# Shaping a nanobody against an HPt domain

The target is an HPt domain-containing protein from the Bacteroidota/Chlorobiota group, and the binder is a nanobody. All structures and binding effects described here are computed rather than measured.

Target sequence: MKLPEDPFIRELLPEFVDTWIQDIGAQFNALIEAKNWDDLYRFGHTLKGSCFQFGLDNIAAQGIELMGYAKEHDLDNAFKMGDILRNSFVEIKTELENNPDFK

Starting design: QVQLVESGGGLVQAGGSLRLSCAASGRTSSIHVMGWFRQAQGKEREFVATIYLSSGRTYYTNSVKGRFTISRDDATNTVYLQMNSLKPEDTAIYYCAASTLPGFGILYDPLDYAYWGQGTQVTVSS

Backbone model:
């Protein structure tokens, strides 16, 4: 994974990652269980926009996939995105913890 | 459910100041981000400012940086927009919005916000 070069974005990246891991853990399965397609679409849209801003293009692409699954009411594939998204952010978190440029 | 009520709009001369308020009620503990958008007549609703309630971090659209300040009062679940050095192009209906999703970064798209107030008119005369 390539880390962002912008010092402002780099400063925010650890909190960004921690916040998303927490929100995926707290909210995603509830949205799936409720079949809340509007909020699942919004979840994917926010992932896409925010992750592009932070240079996390692979996760932004996962957000786009989730938007598609929400639009199509594709429950099975939307459900699988929970672990995919969480694991993607955990991988970023691990890389940040091993990078001397971050605390 | 979350309800948002804006207040503080009005008519002001160019160069003047206004402070908008947005009181949140209902299940406010689920709100992660609050923001202000504005819509001038005949235009699309556009991003003005956001505040992340956990960290206090703020973001602004370029045209208001240095003039507008978004802030919060956690005790009253109220978010403010202090608007200084107002210009006629700031004339718009100002909407408060809230998101229960993380959206950390700049949430400049209205689609990222599930809850909206009814809006308050700001008119800046030249």
């Amino acid at each position: 994974m390539k880390l962002p070069e912008d010092p402002f974005i780099r400063e925010l990246l650890p909190e960004f990652v921690d916040t998303w891991i927490q929100d995926i853990g707290a909210q995603f399965n509830a949205l799936i269980e409720a079949k809340n397609w509007d909020d699942l679409y919004r979840f994917g849209h926010t992932l896409k926009g925010s992750c592009f801003q932070f240079g996390l293009d692979n996760i932004a692409a996962q957000g786009i996939e989730l938007m598609g699954y929400a639009k199509e009411h594709d429950l099975d594939n939307a459900f699988k995105m929970g672990d995919i998204l969480r694991n993607s952010f955990v991988e970023i978190k691990t890389e940040l913890e091993n990078n001397p440029d971050f605390k | 459910q979350v309800q948002l009520v804006e207040s503080g709009g009005g008519l002001v001369q160019a160069g003047g100041s206004l402070r908008l308020s947005c009181a949140a009620s209902g299940r406010t503990s689920s709100i992660h981000v609050m923001g202000w958008f504005r819509q001038a007549q005949g235009k699309e609703r556009e991003f003005v400012a956001t505040i992340y309630l956990s960290s206090g971090r703020t973001y602004y659209t370029n045209s208001v940086k240095g003039r507008f300040t978004i802030s919060r009062d956690d005790a009253t679940n109220t978010v403010y927009l202090q608007m200084n050095s107002l210009k006629p192009e700031d004339t718009a209906i100002y909407y408060c919005a809230a998101s229960t999703l993380p959206g950390f970064g700049i949430l400049y798209d209205p689609l990222d916000y599930a809850y909206w107030g009814q809006g308050t008119q700001v008119t800046v005369s030249s």

Numbering runs sequentially along each chain, with no antibody scheme. The starting design meets a helical face of the target mainly through its CDR3 loop. Binder residues 100 to 106 reach target Glu15, Phe16, Thr19, Trp20, Asp23, Gln27, Arg42, Phe43 and Gln53, while residues 109 to 114 lie along Arg42, His45 and Thr46. CDR1 touches target Asp23, and CDR2 touches Phe8 and Leu12. Every edit below is to the binder.

## Step 1: p.Ser55Tyr, p.Phe104Gln and p.Leu111Ala

Ser55 in CDR2 has no stable contact, Phe104 rests on target Glu15 and Phe16, and Leu111 lies against target His45 while its backbone hydrogen-bonds to Arg42. The predicted effect on binding is unfavorable. The variant cannot be placed reliably, and no single edit can be blamed.

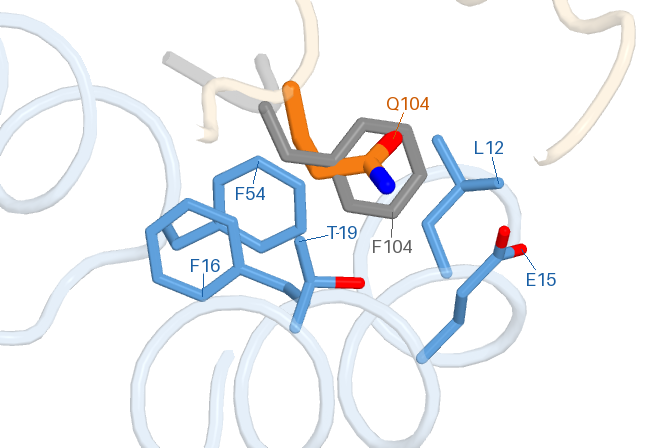
p.Phe104Gln near target Glu15 and Phe16, overlaid on the earlier pose, with the old side chain gray, the new one orange and target residues blue. Dashes in these pictures mark polar contacts in a single prediction; the description keeps to bonds found in a majority of the models.

## Step 2: p.Asp109Ser

Asp109 touches and hydrogen-bonds to target His45. The model says serine weakens the interface. No dependable pose emerges, perhaps because a short, neutral hydroxyl is a poorer partner for histidine than a carboxylate.

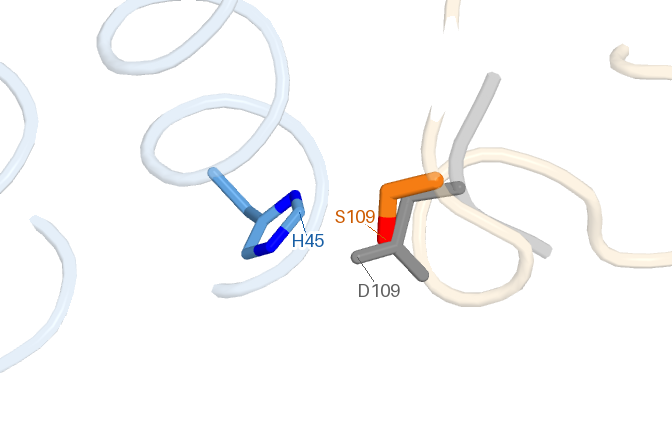
p.Asp109Ser beside target His45.

## Step 3: p.Asp112Tyr

Asp112 hydrogen-bonds to target His45 and Thr46 and sits against the latter. In this binder, tyrosine is predicted to reduce binding. The pose becomes uncertain; a bulky ring probably cannot reproduce the compact carboxylate's paired bonds.

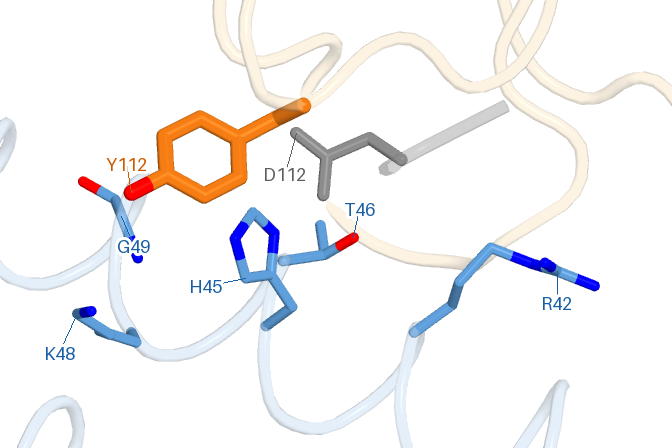
p.Asp112Tyr near target Arg42, His45 and Thr46.

## Step 4: p.Ala114Lys

Ala114, late in CDR3, touches target Arg42. The computed call on lysine is favorable, and the variant becomes the running best. Lys114 keeps that contact and reaches target Asp39, forming a salt bridge that likely explains the gain.

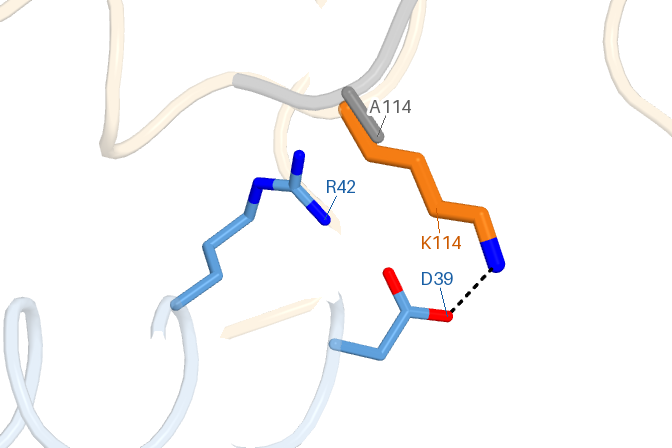
p.Ala114Lys with target Asp39 and Arg42.

## Step 5: p.Ser54Asn

In the running best, Ser54 of CDR2 hydrogen-bonds to target Glu15. The model says asparagine leaves the interface about as strong, so serine stays. Asn54 makes the same bond, suggesting either small donor serves. A new salt bridge from binder Arg57 to target Glu11 brings no clear benefit.

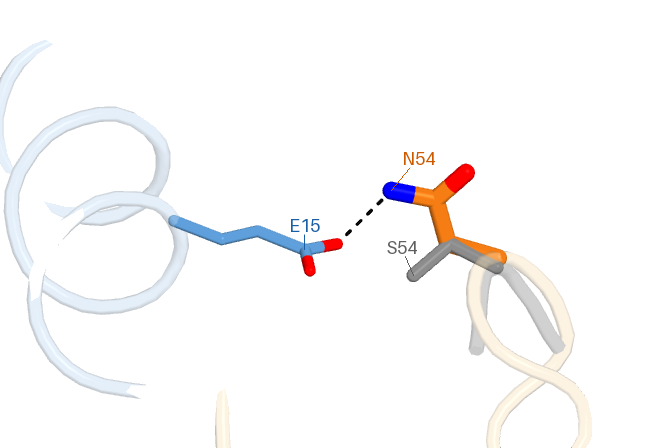
p.Ser54Asn beside target Glu15.

## Step 6: p.His32Asn

His32 in CDR1 leans on target Asp23 and hydrogen-bonds to it. Here, asparagine lowers predicted binding. Asn32 holds no lasting contact, probably because it falls short of the carboxylate.

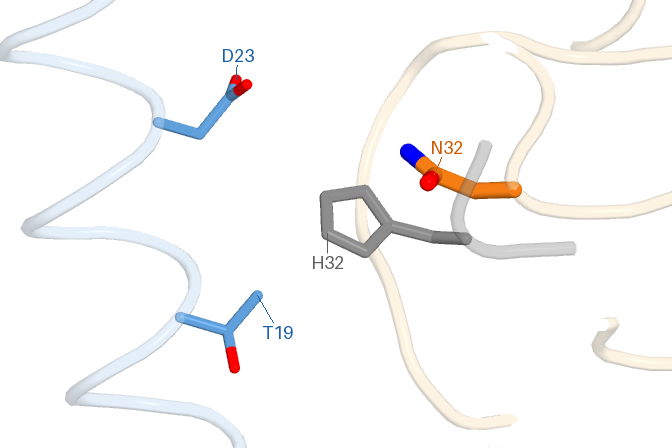
p.His32Asn near target Thr19 and Asp23.

## Step 7: p.Pro102Arg

Pro102 nestles against target Thr19, Trp20 and Asp23. Arginine is predicted to be favorable and joins the running best. It retains Thr19 and engages Asp23 through both a salt bridge and a backbone hydrogen bond, which proline, lacking charge and an amide hydrogen, is ill equipped to make.

Other binder contacts shift too. Leu101 trades target Arg42 for Asp23, and the Gly103 backbone bonds to target Ser50. His32 loses its bond to Asp23, and Arg57 leaves Leu12. The new charge pair plausibly outweighs these losses.

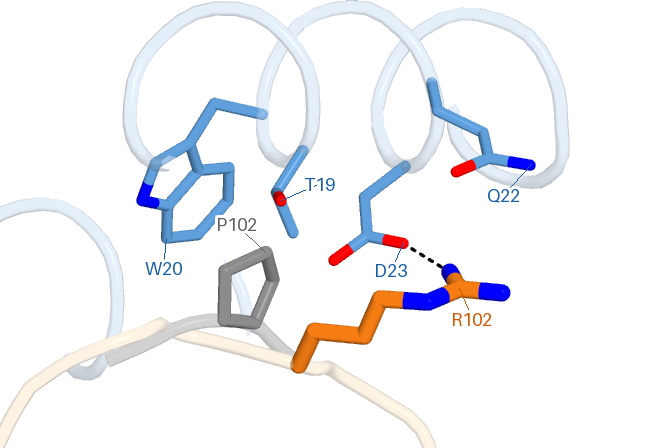
p.Pro102Arg among target Thr19, Trp20, Gln22 and Asp23.

## Step 8: p.Arg102Phe

Arg102 touches target Thr19 and holds Asp23 by backbone and side chain. The model says phenylalanine weakens the interface. The ring covers Thr19, Gln22 and Asp23 and the backbone bond survives, but the salt bridge goes, as does the bond from binder Gly103 to target Ser50. Charge appears to matter more here than coverage.

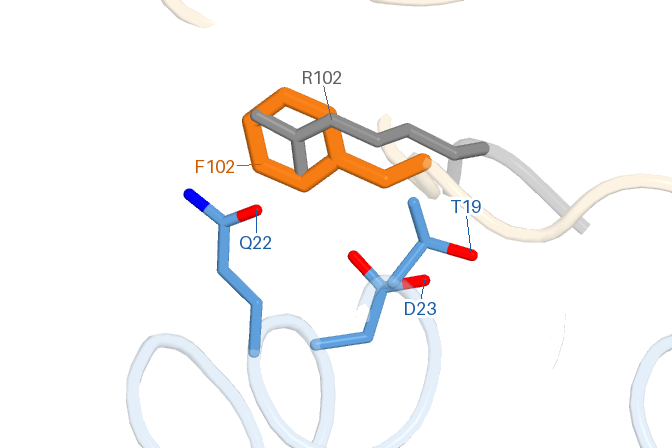
p.Arg102Phe with target Thr19, Gln22 and Asp23.

## Step 9: p.Gly105Leu

Gly105 only grazes target Gln53 and Phe54. In this binder, leucine scarcely alters predicted binding and is not retained. It settles against target Phe8, Gln53 and Phe54, but binder Gly103 loses its bond to Ser50, so the two effects may cancel.

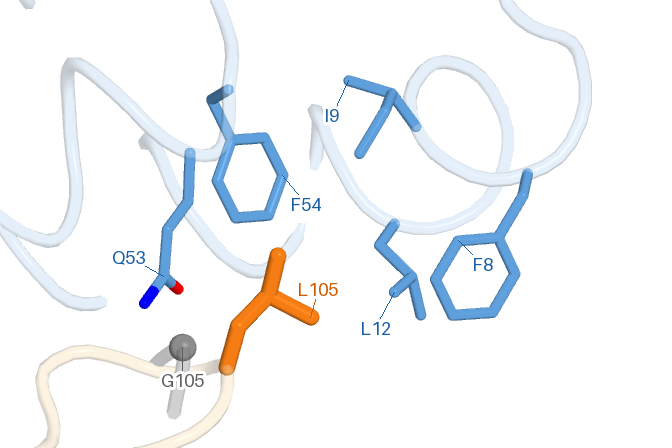
p.Gly105Leu near target Phe8, Gln53 and Phe54.

## Step 10: p.Asp109Glu

Asp109 still touches and hydrogen-bonds to target His45. The computed call on glutamate is neutral, and aspartate stays. Glu109 preserves both interactions. Taken with the serine result, this suggests the acidic group matters more than its exact reach.

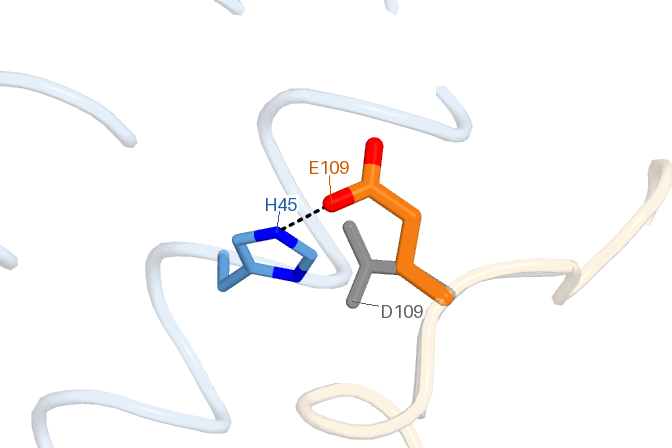
p.Asp109Glu beside target His45.

## Step 11: p.Phe104Gly

Phe104 now lies against target Leu12, Glu15, Phe16 and Phe54. The model says glycine strengthens the interface, giving a new running best. Gly104 merely brushes target Phe16, Thr19 and Ser50, so its own contacts do not explain the gain. Removing the ring may let the loop settle differently: the backbone of binder Gly103 now bonds to target Trp20 and Asp23.

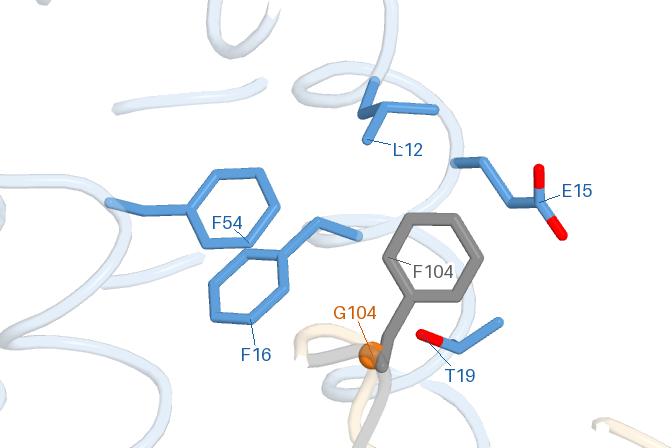
p.Phe104Gly near target Leu12, Glu15, Phe16 and Phe54.

## Step 12: p.Gly105Leu

With glycine now preceding it, Gly105 lightly touches target Phe16, Gln53 and Phe54. In this setting, leucine sharply reduces predicted binding. It contacts only Phe54, and two backbone bonds disappear: binder Gly103 to target Trp20, and binder Ile106 to target Gln53. The reshaped loop seems to accommodate leucine less easily.

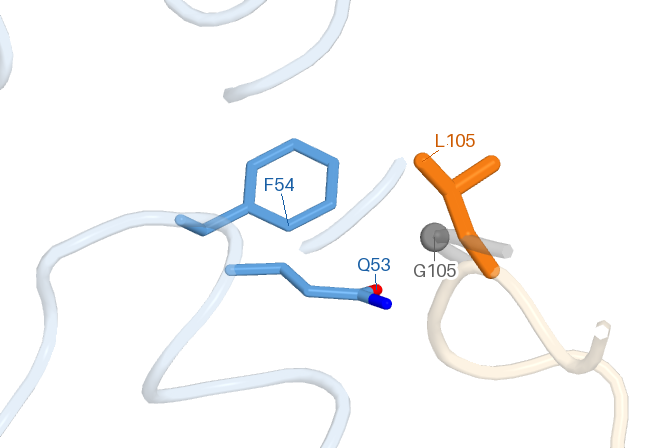
p.Gly105Leu near target Gln53 and Phe54.

## Step 13: p.Leu101Glu, p.Gly103Ile and p.Asp112Leu

Leu101 sits against target Asp23, Phe43 and Thr46. Gly103 bonds through its backbone to target Trp20 and Asp23, and Asp112 bonds to His45 and Thr46. The prediction for the trio is strongly unfavorable, with no trustworthy pose. A charge near Asp23, crowding of the loop and loss of a carboxylate could each contribute, but cannot be separated.

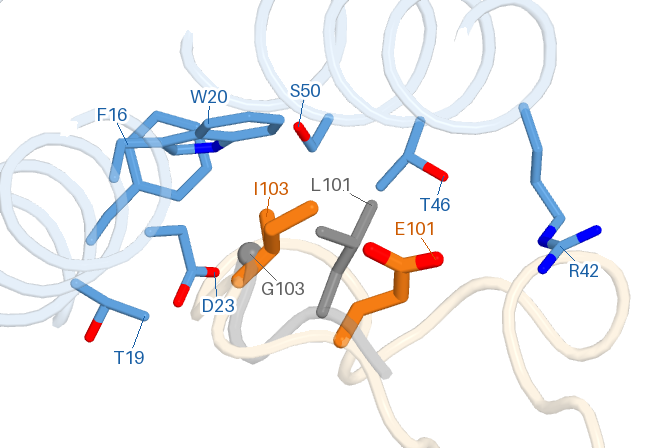
p.Gly103Ile and p.Leu101Glu near target Trp20, Asp23 and Thr46.

## Step 14: p.Gly103Asp

Gly103 holds its backbone close to target Trp20 and Asp23. The model says aspartate greatly weakens the interface. No convincing placement is found. There may be little room for a side chain, and a carboxylate would probably repel Asp23.

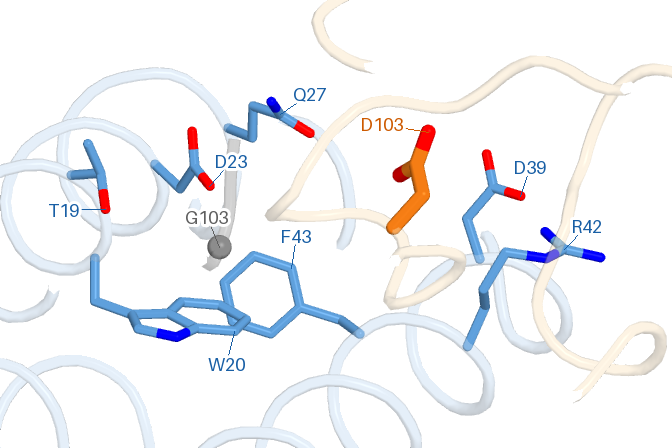
p.Gly103Asp near target Trp20 and Asp23, overlaid on the earlier pose.

## Step 15: p.Leu101Tyr

Leu101 fits among target Asp23, Phe43 and Thr46. In this binder, tyrosine reduces predicted binding. Tyr101 contacts target Gln27, Arg42, Phe43 and Thr46 and hydrogen-bonds to the backbone of Asp39 and Phe43. Yet binder Gly103 loses its bond to Trp20, suggesting that the larger ring displaces the loop.

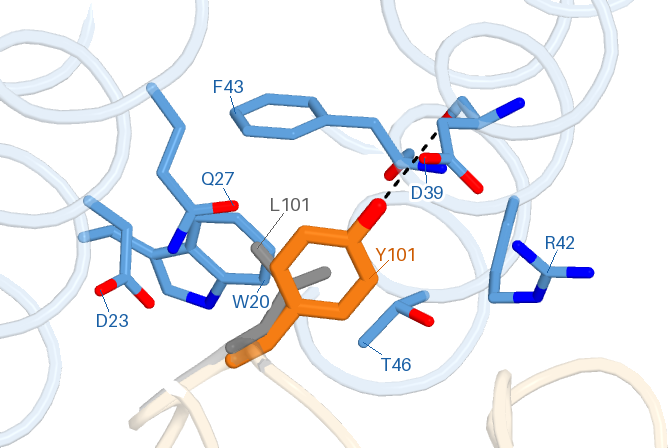
p.Leu101Tyr among target Gln27, Asp39, Arg42, Phe43 and Thr46.

## Step 16: p.Tyr52Ser, p.Gly105Leu and p.Tyr108Ser

Tyr52 in CDR2 has no consistent contact, Gly105 skims target Phe16, Gln53 and Phe54, and Tyr108 just reaches Gln53. The computed call is favorable, and all three edits are carried forward. None of the new residues contacts the target steadily, and binder Gly103 loses its bond to Trp20, so contacts offer no explanation. Since leucine alone fared badly in step 12, removing the tyrosines may change how the loop accommodates it.

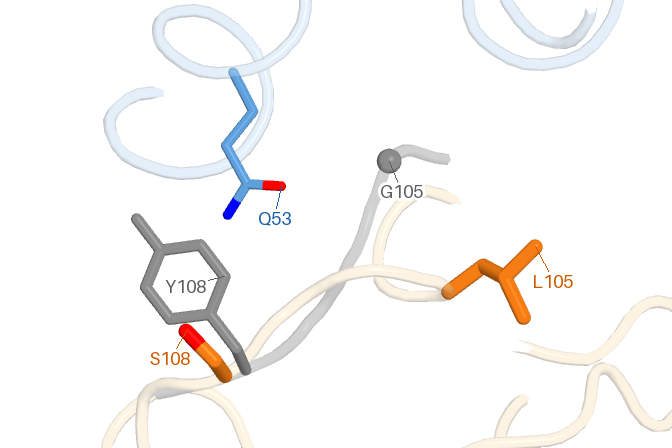
p.Gly105Leu and p.Tyr108Ser near target Gln53, with the old binder overlaid on the new pose.

## The final design

The step 16 variant is the overall best, with a confidently modelled interface and far better predicted binding than the start. It carries p.Tyr52Ser, p.Pro102Arg, p.Phe104Gly, p.Gly105Leu, p.Tyr108Ser and p.Ala114Lys.

Final sequence: QVQLVESGGGLVQAGGSLRLSCAASGRTSSIHVMGWFRQAQGKEREFVATISLSSGRTYYTNSVKGRFTISRDDATNTVYLQMNSLKPEDTAIYYCAASTLRGGLILSDPLDYKYWGQGTQVTVSS

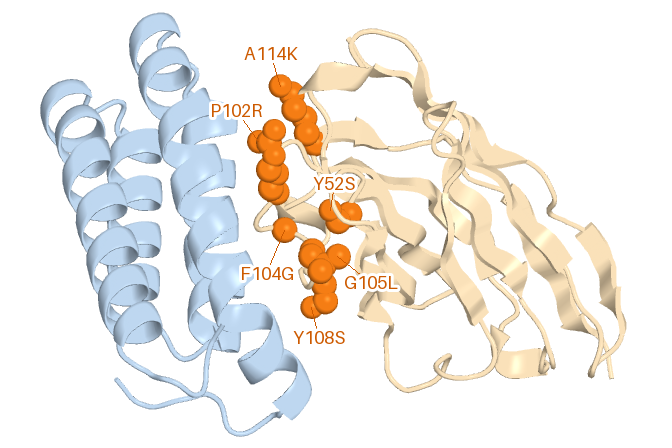
The final complex, with the target pale blue, the binder pale orange and side chains that differ from the start as orange spheres.

## What this target wants

The predictions favor positive side chains facing the target's acids: binder Arg102 at Asp23 and Lys114 at Asp39, with Arg57 also pairing with Glu15 in the final model. Around target His45 and Thr46, they favor acidic residues, with aspartate at binder position 112 and aspartate or glutamate at 109.

Binder position 101 suits a medium aliphatic side chain against target Trp20, Asp23, Phe43 and Thr46, and glycine is preferred at 103 and 104. Backbone bonds from binder Thr100, Arg102, Gly103, Ile106 and Leu111 to target Gln27, Asp23, Gln53 and Arg42 secure the loop.

The predictions discourage aromatic rings at binder positions 101, 102, 104 and 112, serine at 109 and an acid at 103. Added contacts alone do not ensure improvement, and leucine at 105 must be judged together with the surrounding edits.